# An antibody Fv against a CobW/HypB/UreG domain

The target was a CobW/HypB/UreG nucleotide-binding domain-containing protein from Dictyobacter, possibly a single domain of it. The site lay on its helices.

Target sequence: MSKVSIVQNILAVNERISNDIHQLLAERQVCTINLMSSAGAGKTTLLEQTIKRLKGRLEIGVIEGDVETSADAERIEAAGAQAVQIITQGTCHLEAHMVQIALNELDLEPLDILFIENVGNLVCPAGWNLGEDLKIVVVSTNRR

Starting Fv: VH: QVQLLESGAVLARPGTSVKISCKASGFTITDYEMHWVKQRPGQGLEWIGGNQLSAGTTMYDPKFQGRVTITADTSTSTVFMELSSLRSEDTAVYYCARYYLFSLDYWGQGTLVTVSS VL: DIQMTQSPSSLSASVGDRVTITCKASQDIYRVVSWYQQKPEKAPKSLIYYANNLVDGVPSRFSGSGSGTDYTLTISSLQPEDFATYYCLQIAYDPWTFGGGTKVEIK

Numbering runs sequentially along each chain; binder residues are marked VH or VL, and all others belong to the target. Structures and outcomes alike came from computational prediction, with no assay behind them. Each mutant was built on, and compared with, the best design so far, the incumbent.

## The surroundings of Arg16

Carrying VH E33F and VL Y50L, the binder was predicted to bind worse than the starting design. VH Glu33 had formed a salt bridge with Arg16, and VL Tyr50 had rested against Gln100. The mutant could not be placed reliably, so the loss of either the charge or the ring may have mattered.

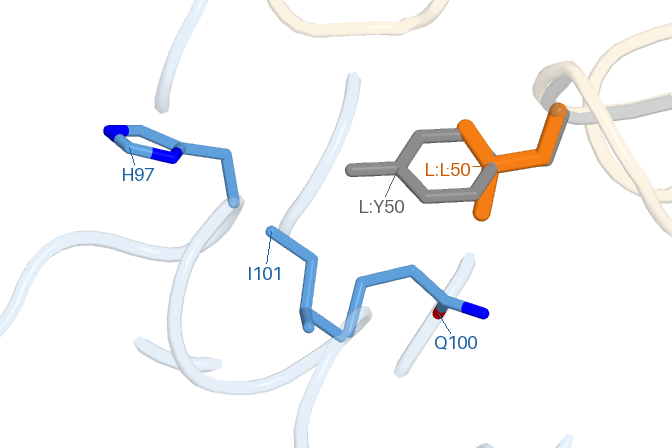
VL Y50L laid onto the earlier pose near His97, Gln100 and Ile101, with the old side chain gray, the new orange and target residues blue. The close-ups each come from a single predicted structure, whose polar contacts are dashed; a bond that most other predictions lack is treated as absent in the text.

The VH A55K, T58I mutant was expected to bind far more avidly, and became the incumbent. Neither CDR-H2 position had made steady contact; afterwards VH Lys55 only grazed Asn19, and VH Ile58 still made none. Elsewhere, VL Tyr50 gained a hydrogen bond to the His97 backbone and VL Ile91 settled against Arg16. The mutations' own contacts did not explain the gain.

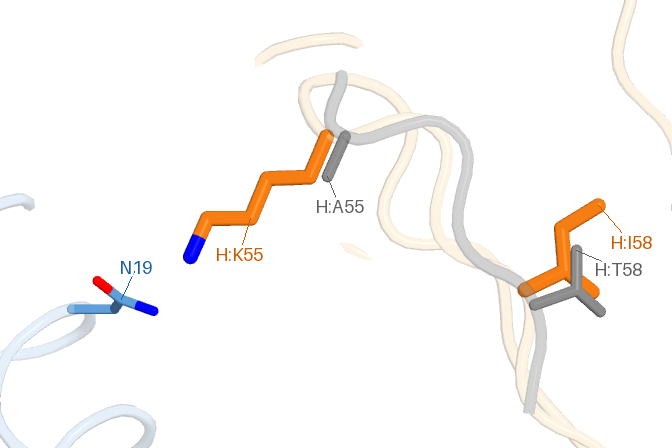
VH A55K and T58I, with Asn19.

When VL N52T and W96D were introduced, the computed verdict was improvement, and both were kept. VL position 52 brushed Asn104 before and after. VL Trp96 had hardly reached Arg16, whereas VL Asp96 formed a salt bridge with it. Arg16 also gained a bridge to VL Asp94 and a hydrogen bond to the VL Ile91 backbone. Surrounding its positive charge with oxygen atoms plausibly helped, although W96D was not tested alone.

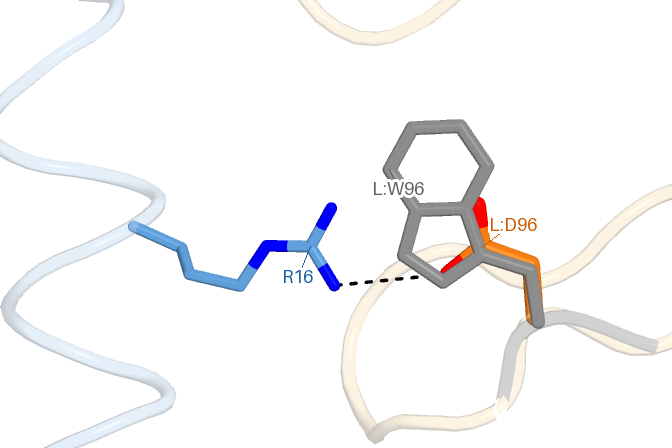
VL W96D, with Arg16.

In the VH E33D, VL Y50R variant, the modelled hold on the target was far weaker, and no dependable pose emerged. Shortening VH Glu33 may have strained its bridge to Arg16, while a flexible cation may have been a poor substitute for VL Tyr50 against His97 and Gln100.

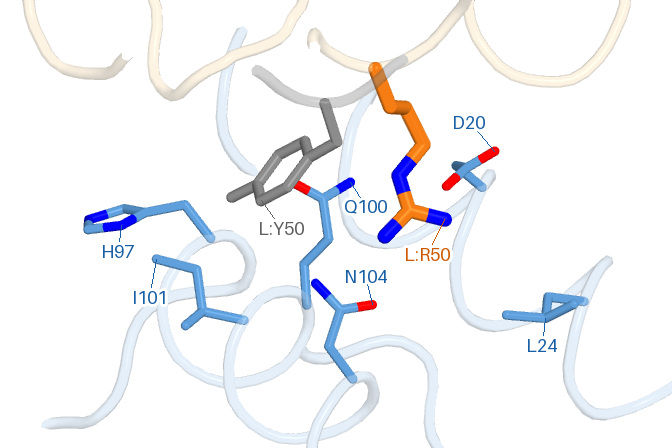
VL Y50R, with Asp20, Leu24, His97, Gln100, Ile101 and Asn104.

## CDR-H3 along the Asp20 helix

Carrying VH F102R and VL D96W, the binder was predicted to bind far worse. VH Phe102 had lain against Ile17, Asp20 and Gln100, with its backbone hydrogen-bonded to Asp20. Arginine brought charge to this partly nonpolar spot, while the VL reversion removed an acid that had paired with Arg16. The mutant's placement was too uncertain to separate these explanations.

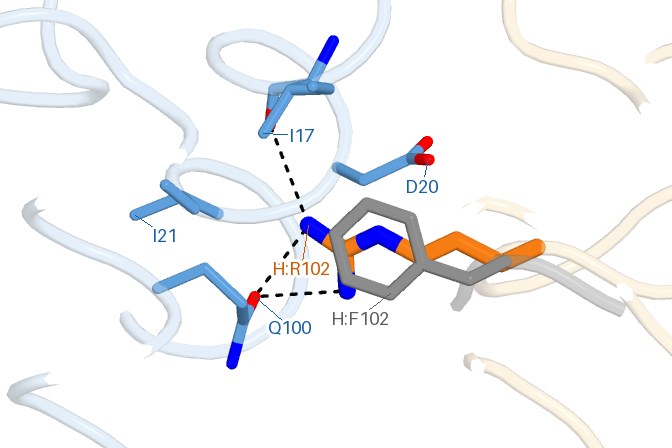
VH F102R, with Ile17, Asp20, Ile21 and Gln100.

The VH Y99G, Y100R mutant was expected to bind far less avidly. VH Tyr99 had leaned on Asp20 and hydrogen-bonded to it, while VH Tyr100 had covered Gln23 and Glu27 and hydrogen-bonded to the latter. Arginine might in principle pair with Glu27, but no credible pose was found. Tyrosine probably suited this acidic stretch by combining a broad ring with a hydrogen-bond donor.

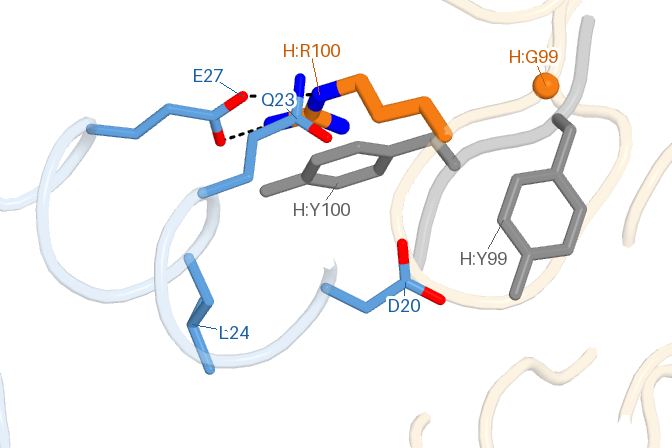
VH Y99G and Y100R, with Asp20, Gln23, Leu24 and Glu27.

## CDR-L2 along the Gln100 helix

With VL Y50G and N53G introduced, the computed verdict was severe impairment. VL Tyr50 had engaged His97 and Gln100, and VL Asn53 had hydrogen-bonded to Asn104. Neither glycine kept steady contact, suggesting that the loop needed side chains to reach this helix.

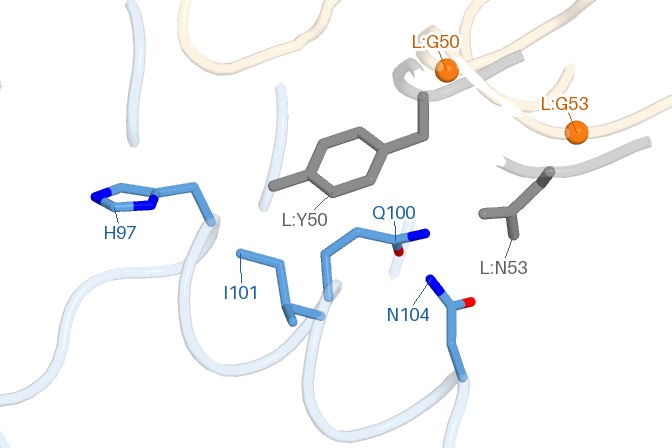
VL Y50G and N53G, with His97, Gln100, Ile101 and Asn104.

In the VL Y50N, N53D variant, the predicted hold was far weaker. VL Asn50 touched and hydrogen-bonded to Gln100 but lost the bond to His97. VL Asp53, lacking asparagine's amide donor, merely skimmed Asn104, and the VH Phe102 backbone bond to Asp20 also disappeared. The new polar contact apparently could not offset these losses.

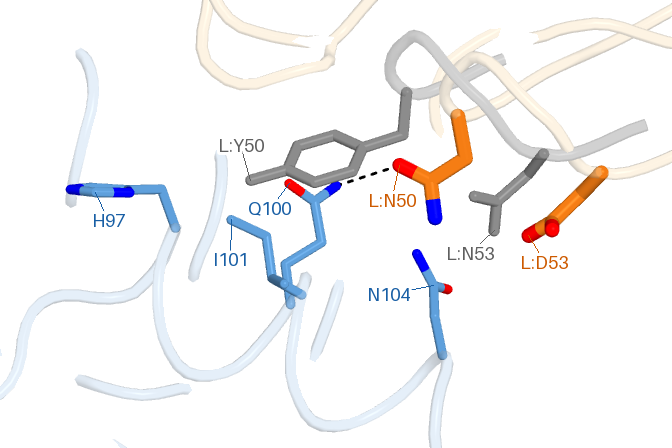
VL Y50N and N53D, with His97, Gln100, Ile101 and Asn104.

## Aromatic and neighbouring positions across both chains

Carrying VH Y100Q and VL Y30H, the binder was modelled as binding far worse, with no trustworthy pose. VH Tyr100 had spanned Gln23 and Glu27, and VL Tyr30 had bridged Val13 and His97. Both replacements could still form hydrogen bonds, so reduced ring surface was a plausible cause.

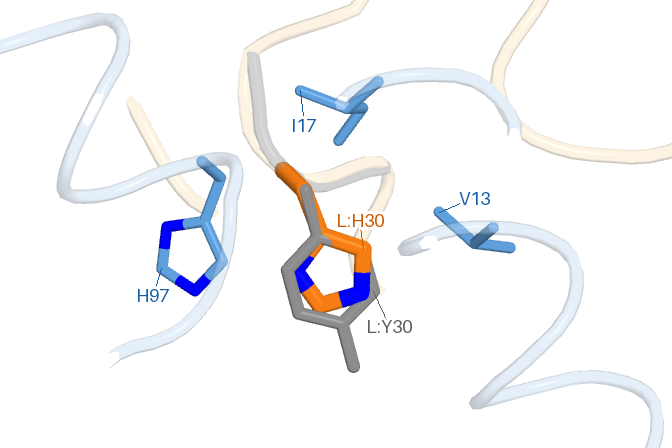
VL Y30H laid onto the earlier pose, with Val13, Ile17 and His97.

The VH Y99V, VL Y50V mutant was expected to bind far less avidly, and its position on the target was unresolved. The tyrosines had served Asp20 on one helix and His97 and Gln100 on the other. Valine, though hydrophobic, probably lacked their reach.

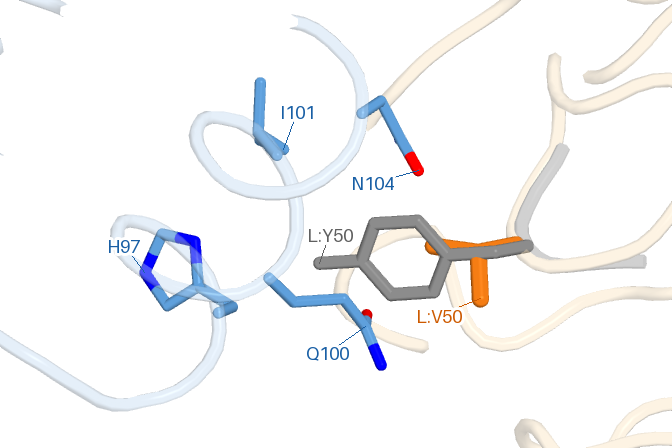
VL Y50V, with His97, Gln100, Ile101 and Asn104.

When VL Y30D and D94S were introduced, the predicted verdict was severe impairment. A small acid replaced the ring against Val13 and His97, and serine could not keep the salt bridge from VL Asp94 to Arg16. No reliable pose remained, though charge beside nonpolar Val13 seemed a likely liability.

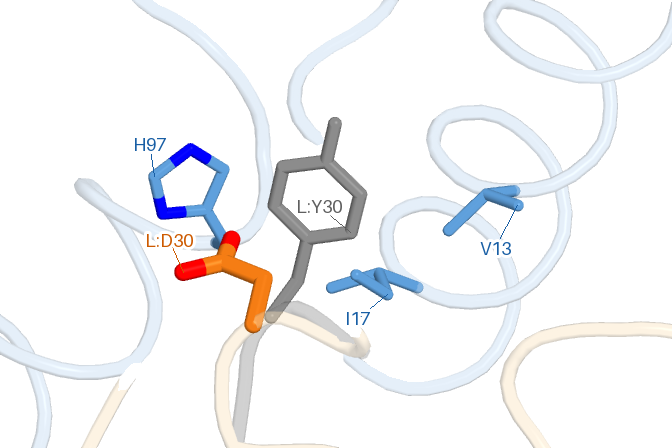
VL Y30D laid onto the earlier pose, with Val13, Ile17 and His97.

In the VL Y50F, I91G variant, the computed hold was stronger, making it the incumbent. VL Phe50 gave up the hydrogen bond to His97 but nestled against His97, Gln100 and Ile101. VL Gly91 lost side-chain contact with Arg16 yet kept the backbone bond, and the VL Asp94 bridge vanished. That bridge and the tyrosine hydroxyl thus appeared dispensable here, although neither mutation could be credited alone.

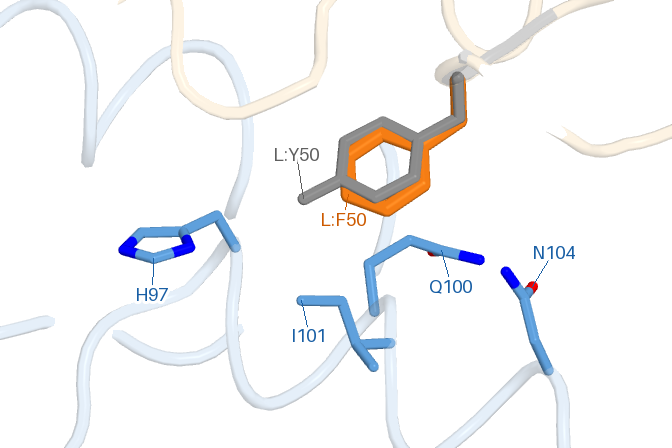
VL Y50F, with His97, Gln100, Ile101 and Asn104.

## The CDR-H3 tip and its partner loops

Carrying VH L101R and VL G91W, the binder was predicted to bind far worse. VH Leu101 had lain against Asp20 and Leu24; arginine kept Leu24 and hydrogen-bonded to Gln100, but left Asp20. VL Trp91 lost the backbone bond to Arg16 and scarcely met it, perhaps because of its bulk. The VL Asp94 bridge returned without rescuing the mutant.

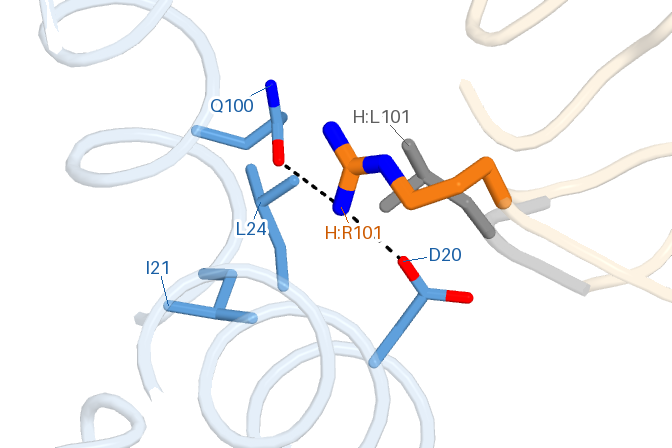
VH L101R, with Asp20, Ile21, Leu24 and Gln100.

The VH F102L, VL D94E mutant was expected to bind less avidly. VH Leu102 retained Ile17 and Asp20, including the backbone bond, but no longer reached Gln100. VL Glu94 just brushed Arg16, where aspartate had made no steady contact. VH Tyr99 lost Asp20 altogether, and VH Leu101 traded its packing there for a backbone hydrogen bond.

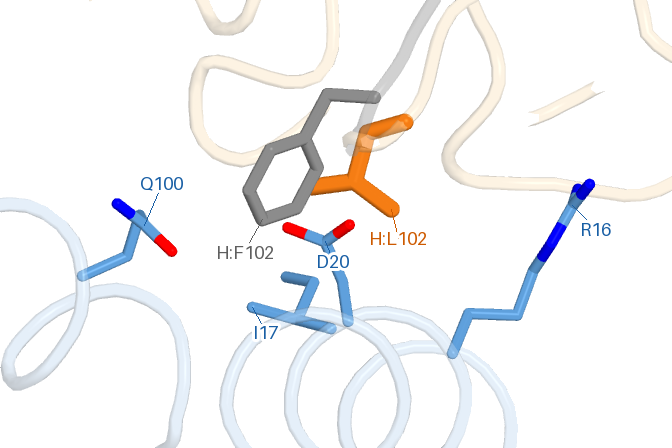
VH F102L, with Arg16, Ile17, Asp20 and Gln100.

With VH D31P and F102L introduced, the modelled verdict was impairment. VH Pro31 preserved the backbone bond to Gln23, and VH Tyr32 gained contact with that residue. VH Leu102 again missed Gln100, and the same rearrangement around Asp20 followed. Its recurrence beside a different second mutation suggested that the VH Phe102 ring helped seat the loop.

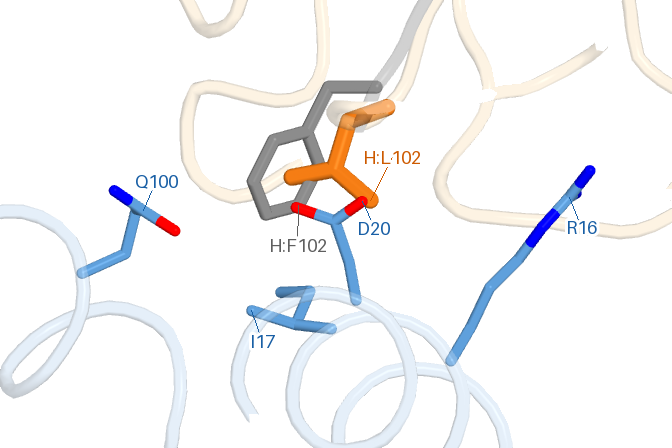
VH F102L in the mutant also carrying VH D31P, with Arg16, Ile17, Asp20 and Gln100.

## The whole interface

The best design carried VH A55K and T58I with VL Y50F, N52T, I91G and W96D. It was predicted to bind far better than the starting Fv, with a confidently modelled interface.

Final Fv: VH: QVQLLESGAVLARPGTSVKISCKASGFTITDYEMHWVKQRPGQGLEWIGGNQLSKGTIMYDPKFQGRVTITADTSTSTVFMELSSLRSEDTAVYYCARYYLFSLDYWGQGTLVTVSS VL: DIQMTQSPSSLSASVGDRVTITCKASQDIYRVVSWYQQKPEKAPKSLIYFATNLVDGVPSRFSGSGSGTDYTLTISSLQPEDFATYYCLQGAYDPDTFGGGTKVEIK

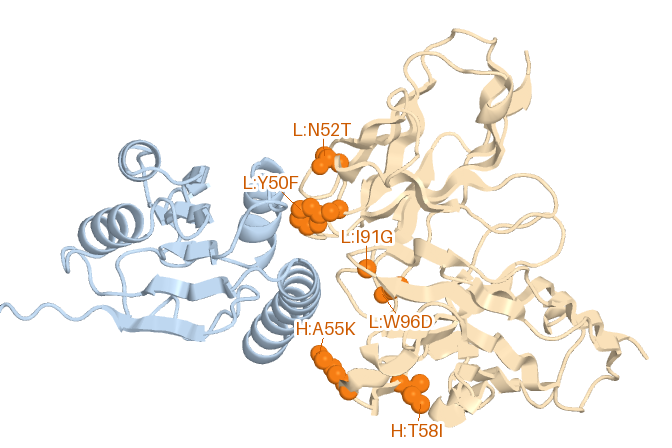
The final complex, with the target pale blue, the binder pale orange and side chains that differ from the start as orange spheres.

The predictions favored aromatic coverage of both helices: VH Tyr99 and Tyr100 hydrogen-bonding to Asp20 and Glu27, VH Phe102 reaching from Ile17 to Gln100, VL Tyr30 over Val13 and His97, and VL Phe50 against His97, Gln100 and Ile101. Around these, they favored nonpolar VH Leu101 beside Leu24, an amide at VL 53 for Asn104, and, for Arg16, an acid at VL 96 with a small residue at VL 91 offering its backbone. VH Lys55 and Ile58 were worth retaining, though their role was unexplained.

Because mutations came in pairs, individual preferences remained inferences. On that footing, the predictions argued against exchanging the interface rings for smaller or charged side chains, placing arginine at VH 100 to 102, or putting tryptophan at VL 91.